# Mutating a minibinder against a Streptomyces STAS domain-containing protein

The target was a STAS domain-containing protein from Streptomyces.

Target sequence: MSWSEAVTPAGADADENSVRPHHQAPEPEPAQGVVRQYQCRDAWVIVAQGEYDMGTIAPLVDALNNATSKHSKVVLDTSGVSFADSSFLNVIIVAHKATTLYVAGPGPQLRRLFEVSGVGALLRVRATVEEAVAS

Starting binder sequence: DEEIERLIKEVRKIIRGTLEKKESFKSKSEMYRYAEELILDFVEEGGIKSRKAKRVLLLLMIKLKEIIKNQ

Co-folded model of the target and the binder:
């Protein structure tokens, strides 16, 4: 765990955009990382957005660790994930062991990662958040 | 097992090649992404298929992350 003490990057930011104070705009305000979380029926939904590698994974680690400690059914909405490496796999595997986790909406790059790594066969993958919540 | 031996051999080769050019990367994340993509390409194109070999792959990817983190 030598790096769990990550510095808070004051200057390491995603691009700045004008999405922030805009809560009812037609466009969501997604930034990089965990962009929102919400309860949907009996599931806690975590919405992931952007690219995930060893330098960007920490917010997702924190969100999943917190959610799996509080909720017996968790849905990770991956529809906004444009790139993921095996740091993402590690986090998913840990969460999978800790609770009933569904992975919703993986795009082509993430589906390839799941297929080539063999992890997809272990996961509860659903095409949409609605299907995952209904599971 | 021959499939696992091929995987380990190729991953070691990729790690060595990646470390030899470590100064060419802008960050540890870039270095890791480079090496992992080569490993995944090998698994996909090199016919690594068994569940046992895929489990070894996951362990090797963790080890790769540790090696690069220590650079």
């Amino acid at each position: 765990m030598s790096w769990s003490e990550a510095v808070t990057p004051a200057g390491a930011d995603a691009d700045e955009n004008s999405v922030r104070p805009h809560h009812q705009a037609p466009e969501p305000e997604p930034a990089q990382g965990v962009v929102r979380q919400y309860q949907c029926r009996d599931a806690w939904v975590i919405v992931a957005q952007g690219e995930y590698d060893m330098g960007t994974i920490a917010p997702l680690v924190d969100a999943l660790n917190n959610a799996t400690s509080k909720h017996s059914k968790v849905v990770l909405d991956t529809s906004g994930v444009s790139f993921a490496d095996s740091s993402f796999l590690n986090v998913i595997i840990v969460a999978h062991k800790a609770t009933t986790l569904y992975v919703a909406g993986p795009g082509p790059q993430l589906r390839r990662l799941f297929e080539v790594s063999g992890v997809g066969a272990l996961l509860r993958v659903r095409a949409t958040v609605e299907e995952a919540v209904a599971s | 097992d021959e499939e696992i031996e091929r995987l380990i051999k190729e991953v070691r080769k990729i790690i060595r090649g990646t470390l030899e050019k470590k100064e060419s990367f802008k960050s540890k994340s870039e270095m890791y992404r480079y090496a992992e993509e080569l490993i995944l390409d090998f698994v996909e194109e090199g016919g690594i298929k068994s569940r046992k070999a895929k489990r070894v792959l996951l362990l090797l990817m963790i080890k790769l992350k540790e090696i690069i983190k220590n650079q």

All structures and binding effects described here were predicted by computation, and none was measured at the bench.

## Round 1: Leu58 to Glu

Leu58, on the binder's third helix, rested against target Val119. The predicted effect of glutamate on affinity was severely detrimental, and the starting design remained the incumbent. No reliable binding pose emerged, probably because a charge was costly to bury against a hydrophobic surface.

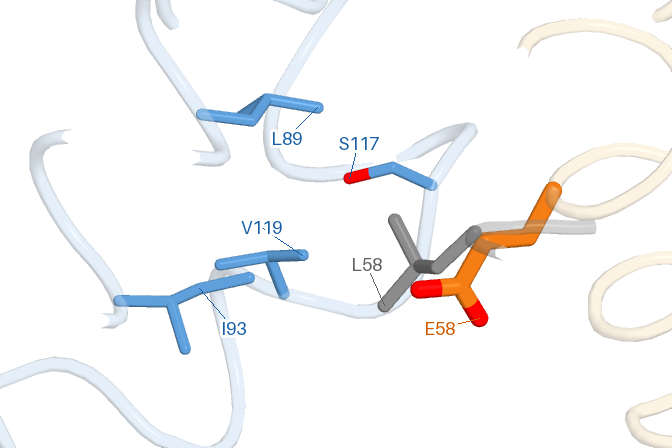
Binder Leu58 to Glu, with the old side chain gray, the new one orange, and target Leu89, Ile93, Ser117 and Val119 blue. Dashes in these pictures mark polar contacts in a single prediction; the description keeps to bonds found in a majority of the models.

## Round 2: Ile62 to Phe

One turn along, Ile62 only grazed target Asn90. Given phenylalanine, the variant was expected to surpass the incumbent in binding, and the mutation was kept. The ring lay against Asn90, apparently spanning a gap that isoleucine had left open.

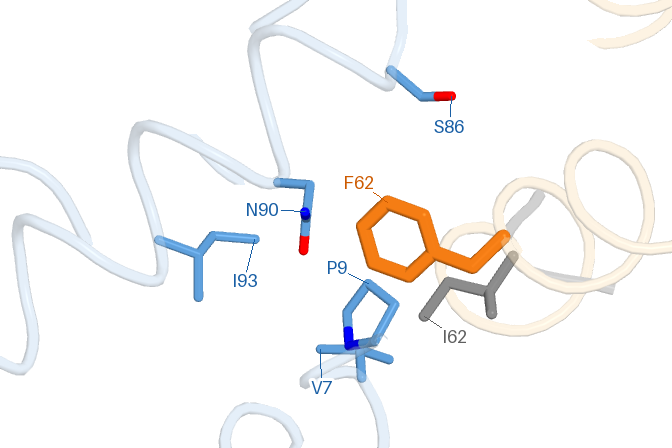
Ile62 to Phe near target Ser86, Asn90 and Ile93, with the old binder superposed on the new pose.

## Round 3: Ser29 to Gly

Ser29, on the binder's second helix, hydrogen-bonded to the backbone of target Gly55. With glycine, the model expected diminished binding, so serine stayed. Gly29 made no lasting contact, and it may also have loosened the helix.

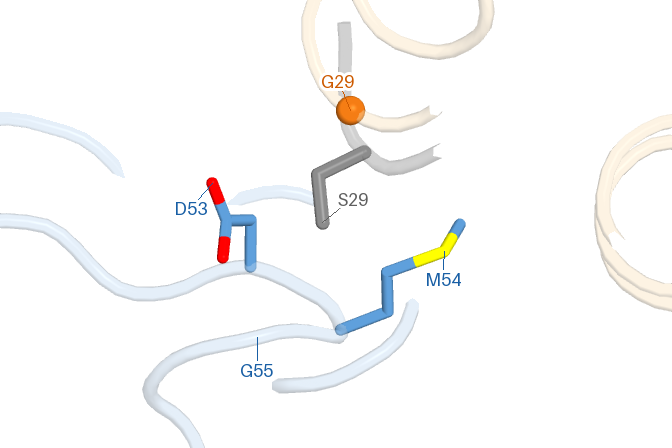
Ser29 to Gly beside target Asp53, Met54 and Gly55.

## Round 4: Leu58 to Phe and Phe62 to Ile

Binder Leu58 touched target Val119, and Phe62 touched target Asn90. After both mutations, the binder was predicted to hold on far more loosely, and neither was kept. Phe58 met target Leu89, Asn90 and Ile93 instead of Val119, while Ile62 hardly reached Asn90. Undoing round 2 presumably explained part of the loss, and a poorly fitting ring at 58 the rest.

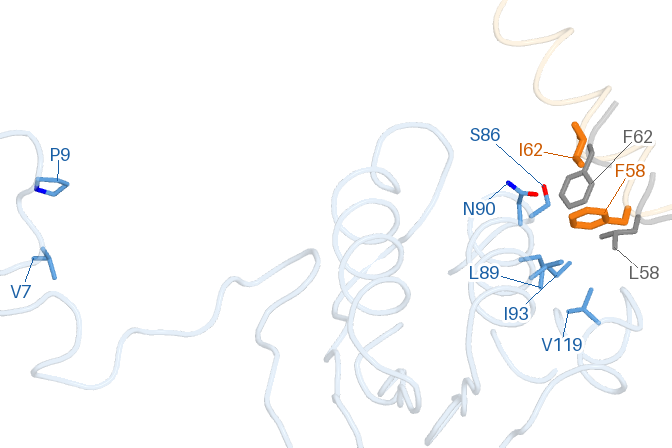
Leu58 to Phe and Phe62 to Ile, with target Leu89, Asn90, Ile93 and Val119.

## Round 5: Glu36 to Gln and Lys65 to Asn

Glu36, on the second helix, hydrogen-bonded to target Ser86 but sat against the like charge of Asp85. Lys65, on the third, leaned on target Met54. The computed effect on affinity was beneficial, and both mutations joined Phe62 in the incumbent.

Gln36 stayed against Asp85 and bonded to the backbone of target Ala84. Asn65 retained the Met54 contact and formed hydrogen bonds to Asp85 and Ser86, while binder Ser29 switched its bond from Gly55 to target Asp53. Relief of repulsion and the new bonds were both plausible causes, but neither mutation was tested alone.

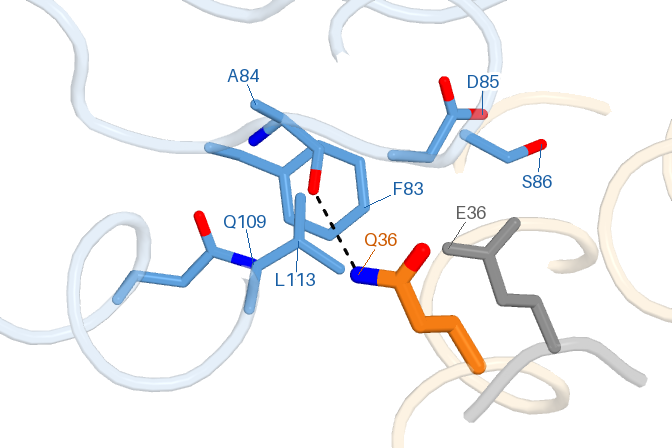
Glu36 to Gln near target Phe83, Ala84, Asp85 and Ser86.

## Round 6: Gly17 to Glu and Val43 to Phe

Gly17, on the first helix, had no stable target contact, whereas Val43, on the second, touched target Val116. This variant was expected to fall short of the incumbent in binding and was dropped. Glu17 found no partner and Phe43 still met Val116, but hydrogen bonds from binder Lys54 to Val116 and from Asn65 to target Asp85 disappeared. This round alone could not separate the mutations.

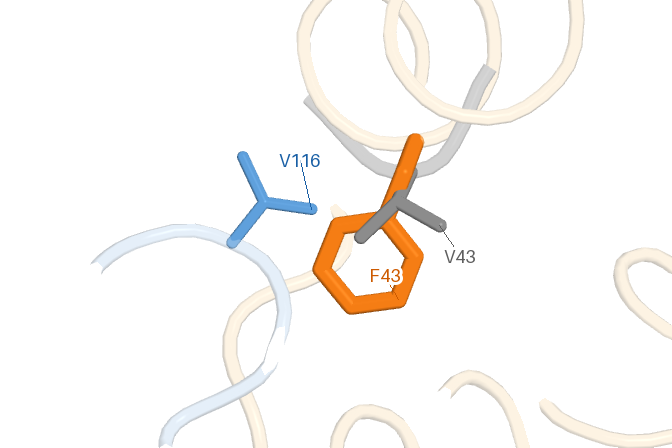
Val43 to Phe beside target Val116.

## Round 7: Val43 to Phe

Here Val43, against target Val116, was changed by itself. The model expected weaker binding, and valine stayed. The ring kept the contact, but Lys54 again lost its bond to the Val116 backbone. Extra bulk probably disturbed the fit, which would account for round 6 without involving Glu17.

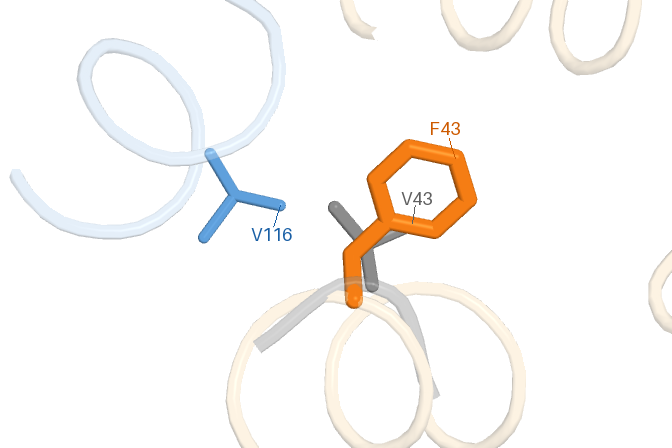
The Val43 to Phe mutation with target Val116.

## Round 8: Gln36 to Leu

Binder Gln36 bonded to the target's Ala84 backbone and lay against Asp85. With leucine, the predicted grip was far looser, and the mutation was discarded. The binder could no longer be placed with confidence. Leucine's side chain cannot hydrogen-bond, so it probably left polar groups on this target loop unsatisfied.

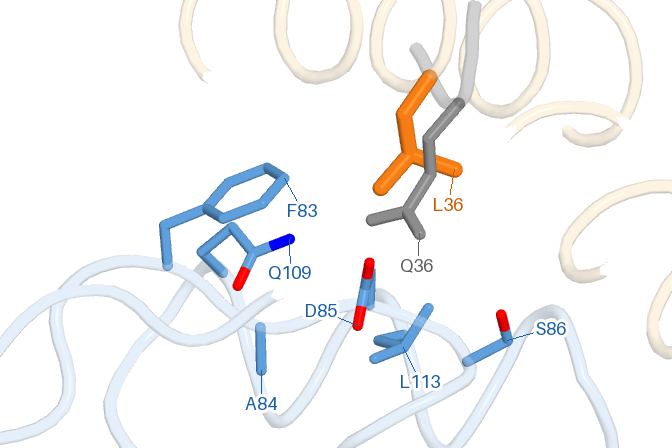
Gln36 to Leu near target Ala84, Asp85 and Ser86.

## Round 9: Ile67 to Ala

Ile67, on the third helix, made no persistent contact with the target. Essentially no effect on affinity was expected from alanine, and the incumbent stood. Ala67 also stayed off the interface, which likely explained the tolerance, although binder Gln36 gained contact with target Phe83, and Lys54 a bond to target Glu115.

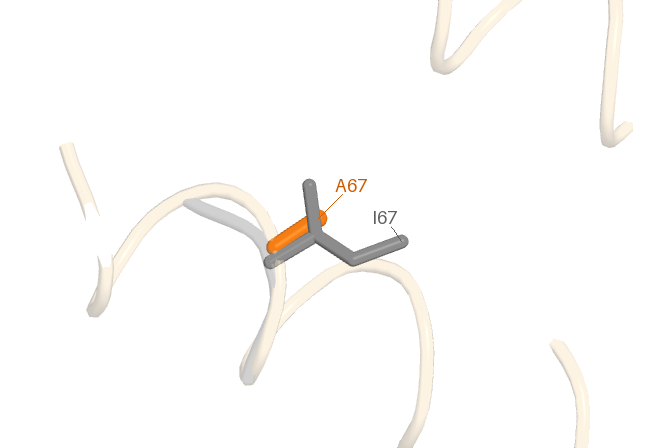
Ile67 to Ala, with no target residue near enough to draw.

## Round 10: Tyr32 to Ile and Leu57 to Ala

Tyr32, on the second helix, lay over target Asp53 and Met54, and Leu57, on the third, touched target Val116. The variant was expected to roughly equal the incumbent in binding and was not adopted. Ile32 met Met54 and Asp85, while Ala57 only brushed Val116. New packing elsewhere, including binder Met61 against target Leu113, may have offset the losses.

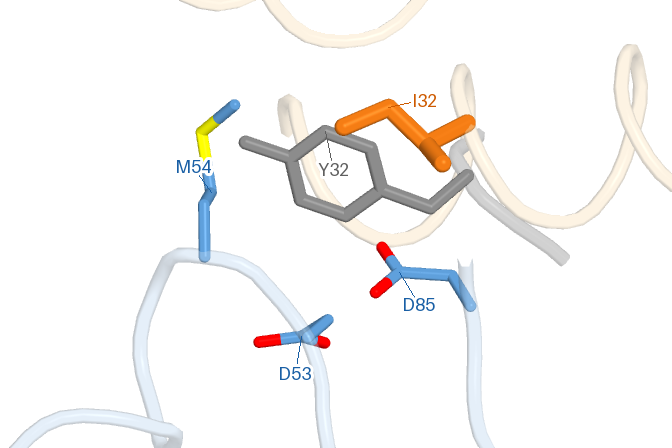
Tyr32 to Ile with target Asp53, Met54 and Asp85.

## Round 11: Leu57 to Ala

Leu57, a neighbor of target Val116, was next shortened alone. The model expected reduced binding, so leucine was retained. Ala57 had no steady partner, and the bonds from binder Lys54 and Met61 to target Val116 and Ser86, respectively, were lost. Leucine's packing seemed to matter, implying that Ile32 had compensated in round 10.

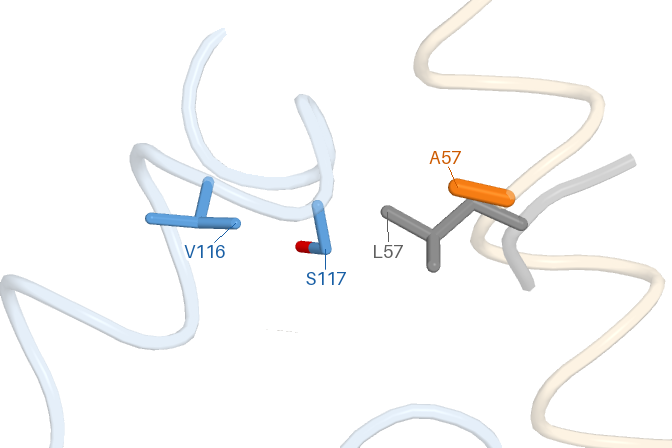
Leu57 to Ala near target Val116 and Ser117.

## Round 12: Arg55 to Glu and Leu57 to Ala

On the third helix, Arg55 had no regular target contact, while Leu57 touched target Val116. After both mutations, the modelled hold was much looser than the incumbent's, and the pair was rejected. Neither new residue engaged the target. The loss exceeded that from Ala57 alone, implicating the charge reversal, though the contacts did not explain why.

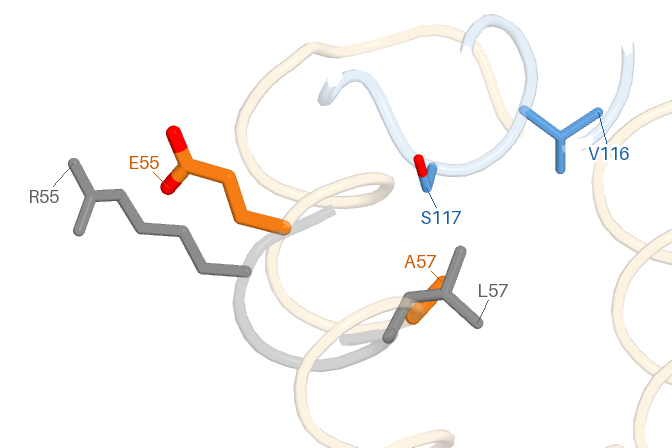
Arg55 to Glu and Leu57 to Ala, with target Val116 and Ser117.

## Round 13: Lys52 to Glu and Met61 to Leu

On the same helix, Lys52 lacked a steady partner, while Met61 pressed against target Ser86 and bonded to it through its own backbone. The predicted effect on affinity was detrimental, and neither mutation advanced. Leu61 kept the bond but lost the packing, and Glu52 remained unengaged. The branched leucine may have fitted less well, but the charge reversal could also have contributed.

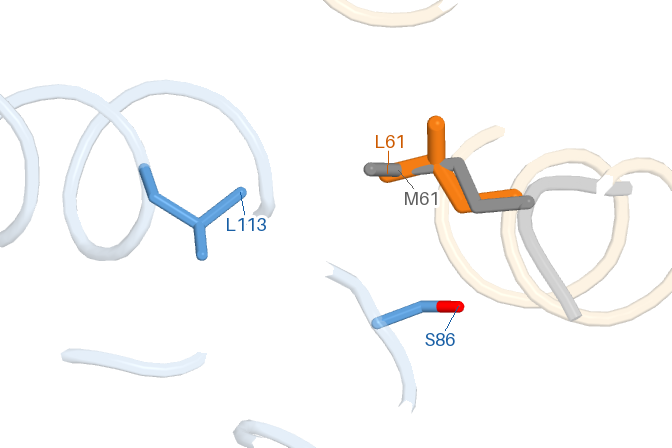
Met61 to Leu with target Ser86 and Leu113.

## Round 14: Ser29 to Asn

In the incumbent, Ser29 hydrogen-bonded to target Asp53. Given asparagine, the variant was expected to bind less well, so serine stayed. Asn29 preserved the bond and added packing on Asp53, while binder Tyr32 shifted from Asp53 toward target Asp85 and Ser86. These contacts offered no clear reason for the loss.

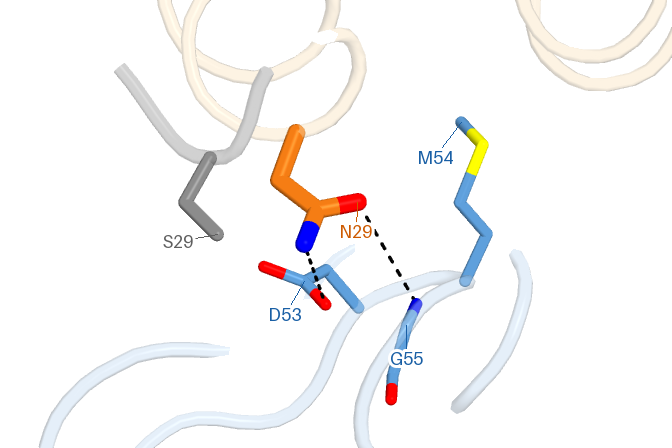
Ser29 to Asn beside target Asp53, Met54 and Gly55.

## Round 15: Lys54 to Asn and Asn65 to Tyr

On the third helix, Lys54 touched target Val116 and bonded to its backbone, while Asn65 engaged target Met54, Asp85 and Ser86. The model expected largely unaltered binding, and the incumbent stood. Asn54 only skimmed Val116 and Ser117, whereas Tyr65 covered target Asp53 and Met54 and bonded to the Gly55 backbone. A gain at one site may have balanced a loss at the other.

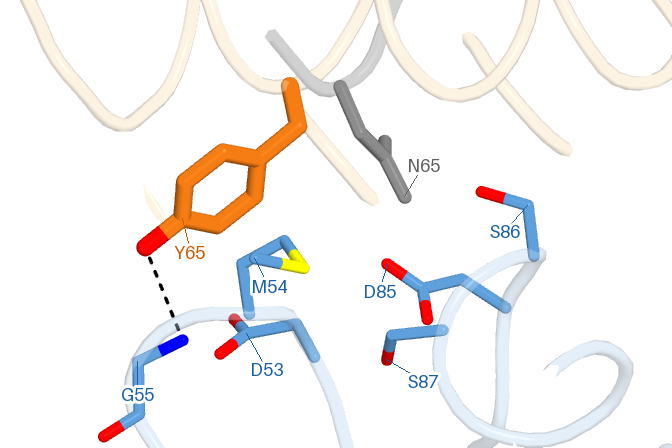
Asn65 to Tyr near target Asp53, Met54, Gly55, Asp85 and Ser86.

## Round 16: Leu58 to Tyr and Glu66 to Phe

Binder Leu58 nestled against target Leu89 and Val119, and Glu66, farther along its helix, scarcely reached target Met54. The variant was predicted to hold on far more loosely and was dropped. Tyr58 left Val119 to contact target Trp3, Leu89 and Asn90, bonding to the last, while binder Phe62 lost Asn90. Phe66 made no stable contact. As in round 4, a ring at 58 seemed to fit badly, though it was not tested alone.

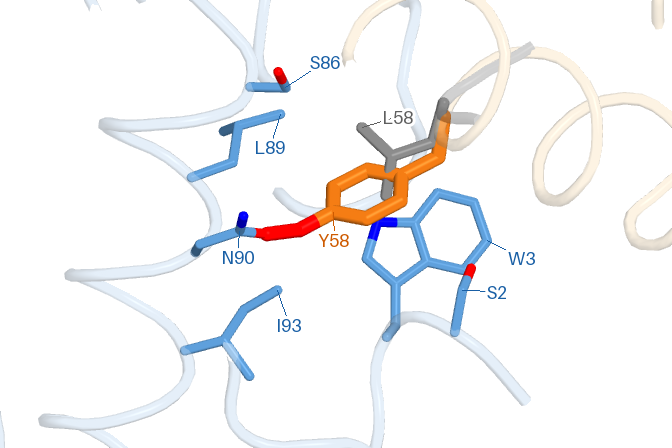
Leu58 to Tyr near target Trp3, Leu89 and Asn90, with the old binder superposed on the new pose.

## Round 17: Leu58 to Ala

This mutation trimmed the leucine that touched target Leu89 and Val119. Its computed effect on affinity was strongly detrimental, and Leu58 stayed. Alanine made only glancing contact with Val119, probably leaving the hydrophobic patch underfilled.

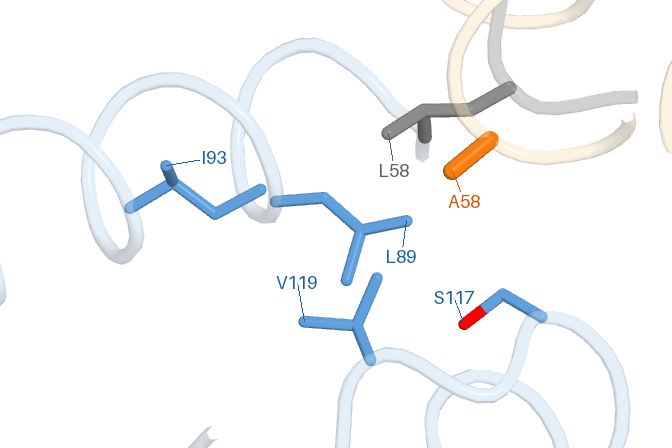
Leu58 to Ala with target Leu89, Ile93, Ser117 and Val119.

## Round 18: Glu44 to Lys

Glu44, on the second helix, formed a salt bridge with target Arg112 and touched Val116. Given lysine, the variant was expected to fall short of the incumbent in binding and was set aside. Lys44 paired with target Glu115 instead, which apparently did not repay the loss of both original contacts.

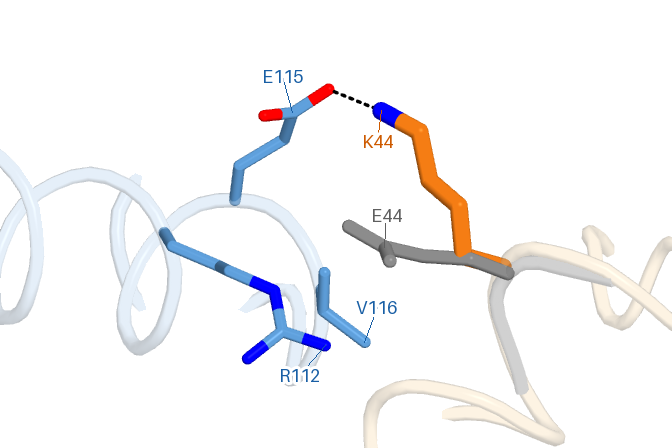
Glu44 to Lys with target Arg112, Glu115 and Val116.

## Round 19: Phe62 to Glu

Binder Phe62 lay across target Ser86 and Asn90. With glutamate, the model expected diminished binding, and phenylalanine stayed. Glu62 hydrogen-bonded to Asn90, but that bond seemed worth less than the ring's broad packing.

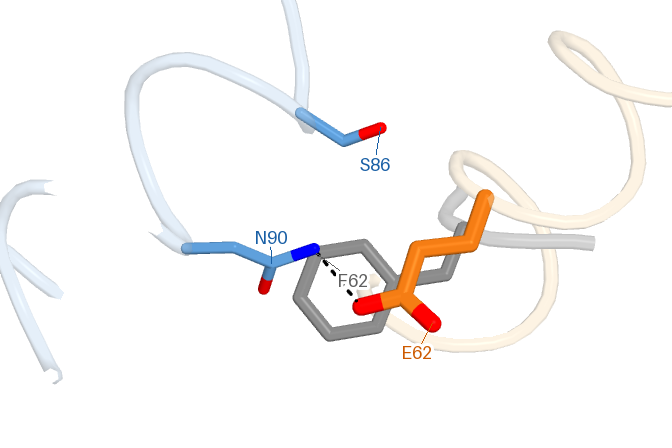
Phe62 to Glu beside target Ser86 and Asn90.

## The resulting design

The best design was the one from round 5, carrying Ile62 to Phe, Glu36 to Gln and Lys65 to Asn. It was predicted to bind better than the starting design, and its interface was modelled with confidence.

Final binder sequence: DEEIERLIKEVRKIIRGTLEKKESFKSKSEMYRYAQELILDFVEEGGIKSRKAKRVLLLLMFKLNEIIKNQ

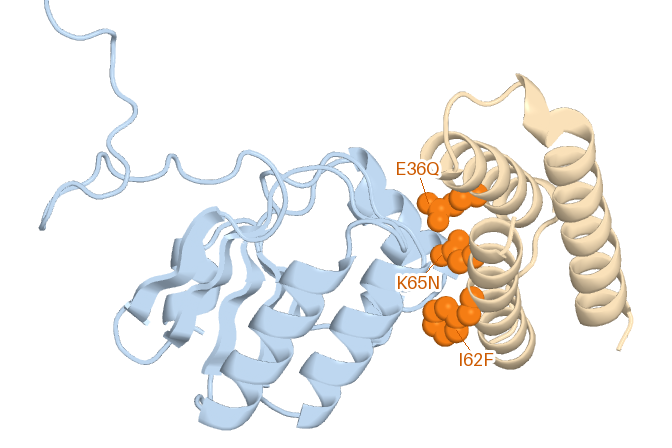
The whole final complex, with the target pale blue, the binder pale orange and the side chains changed from the start as orange spheres.

## What this target wanted from a binder

The binder's second and third helices carried the interface. The predictions strongly favored leucine at 58, against target Leu89 and Val119: every variant with a charged, small or aromatic residue there fared far worse. Around target Val116, they preferred a compact valine at binder position 43 and a full-sized leucine at 57. At 62 they favored an aromatic ring over target Ser86 and Asn90.

Near target Ala84, Asp85 and Ser86, the predictions favored the neutral, hydrogen-bonding pair of Gln36 and Asn65. Leucine at 36 was strongly disfavored, whereas 65 accepted tyrosine and 32 accepted isoleucine, each within a double mutation. Small, polar Ser29 beat both glycine and asparagine.

Target Arg112 was met by the binder's acidic Glu37, Asp41 and Glu44, and the predictions argued against reversing the charge at 44, the only one tested. More tentatively, they favored keeping binder Met61 and avoiding glutamate at 52 and 55, changes seen only in combination.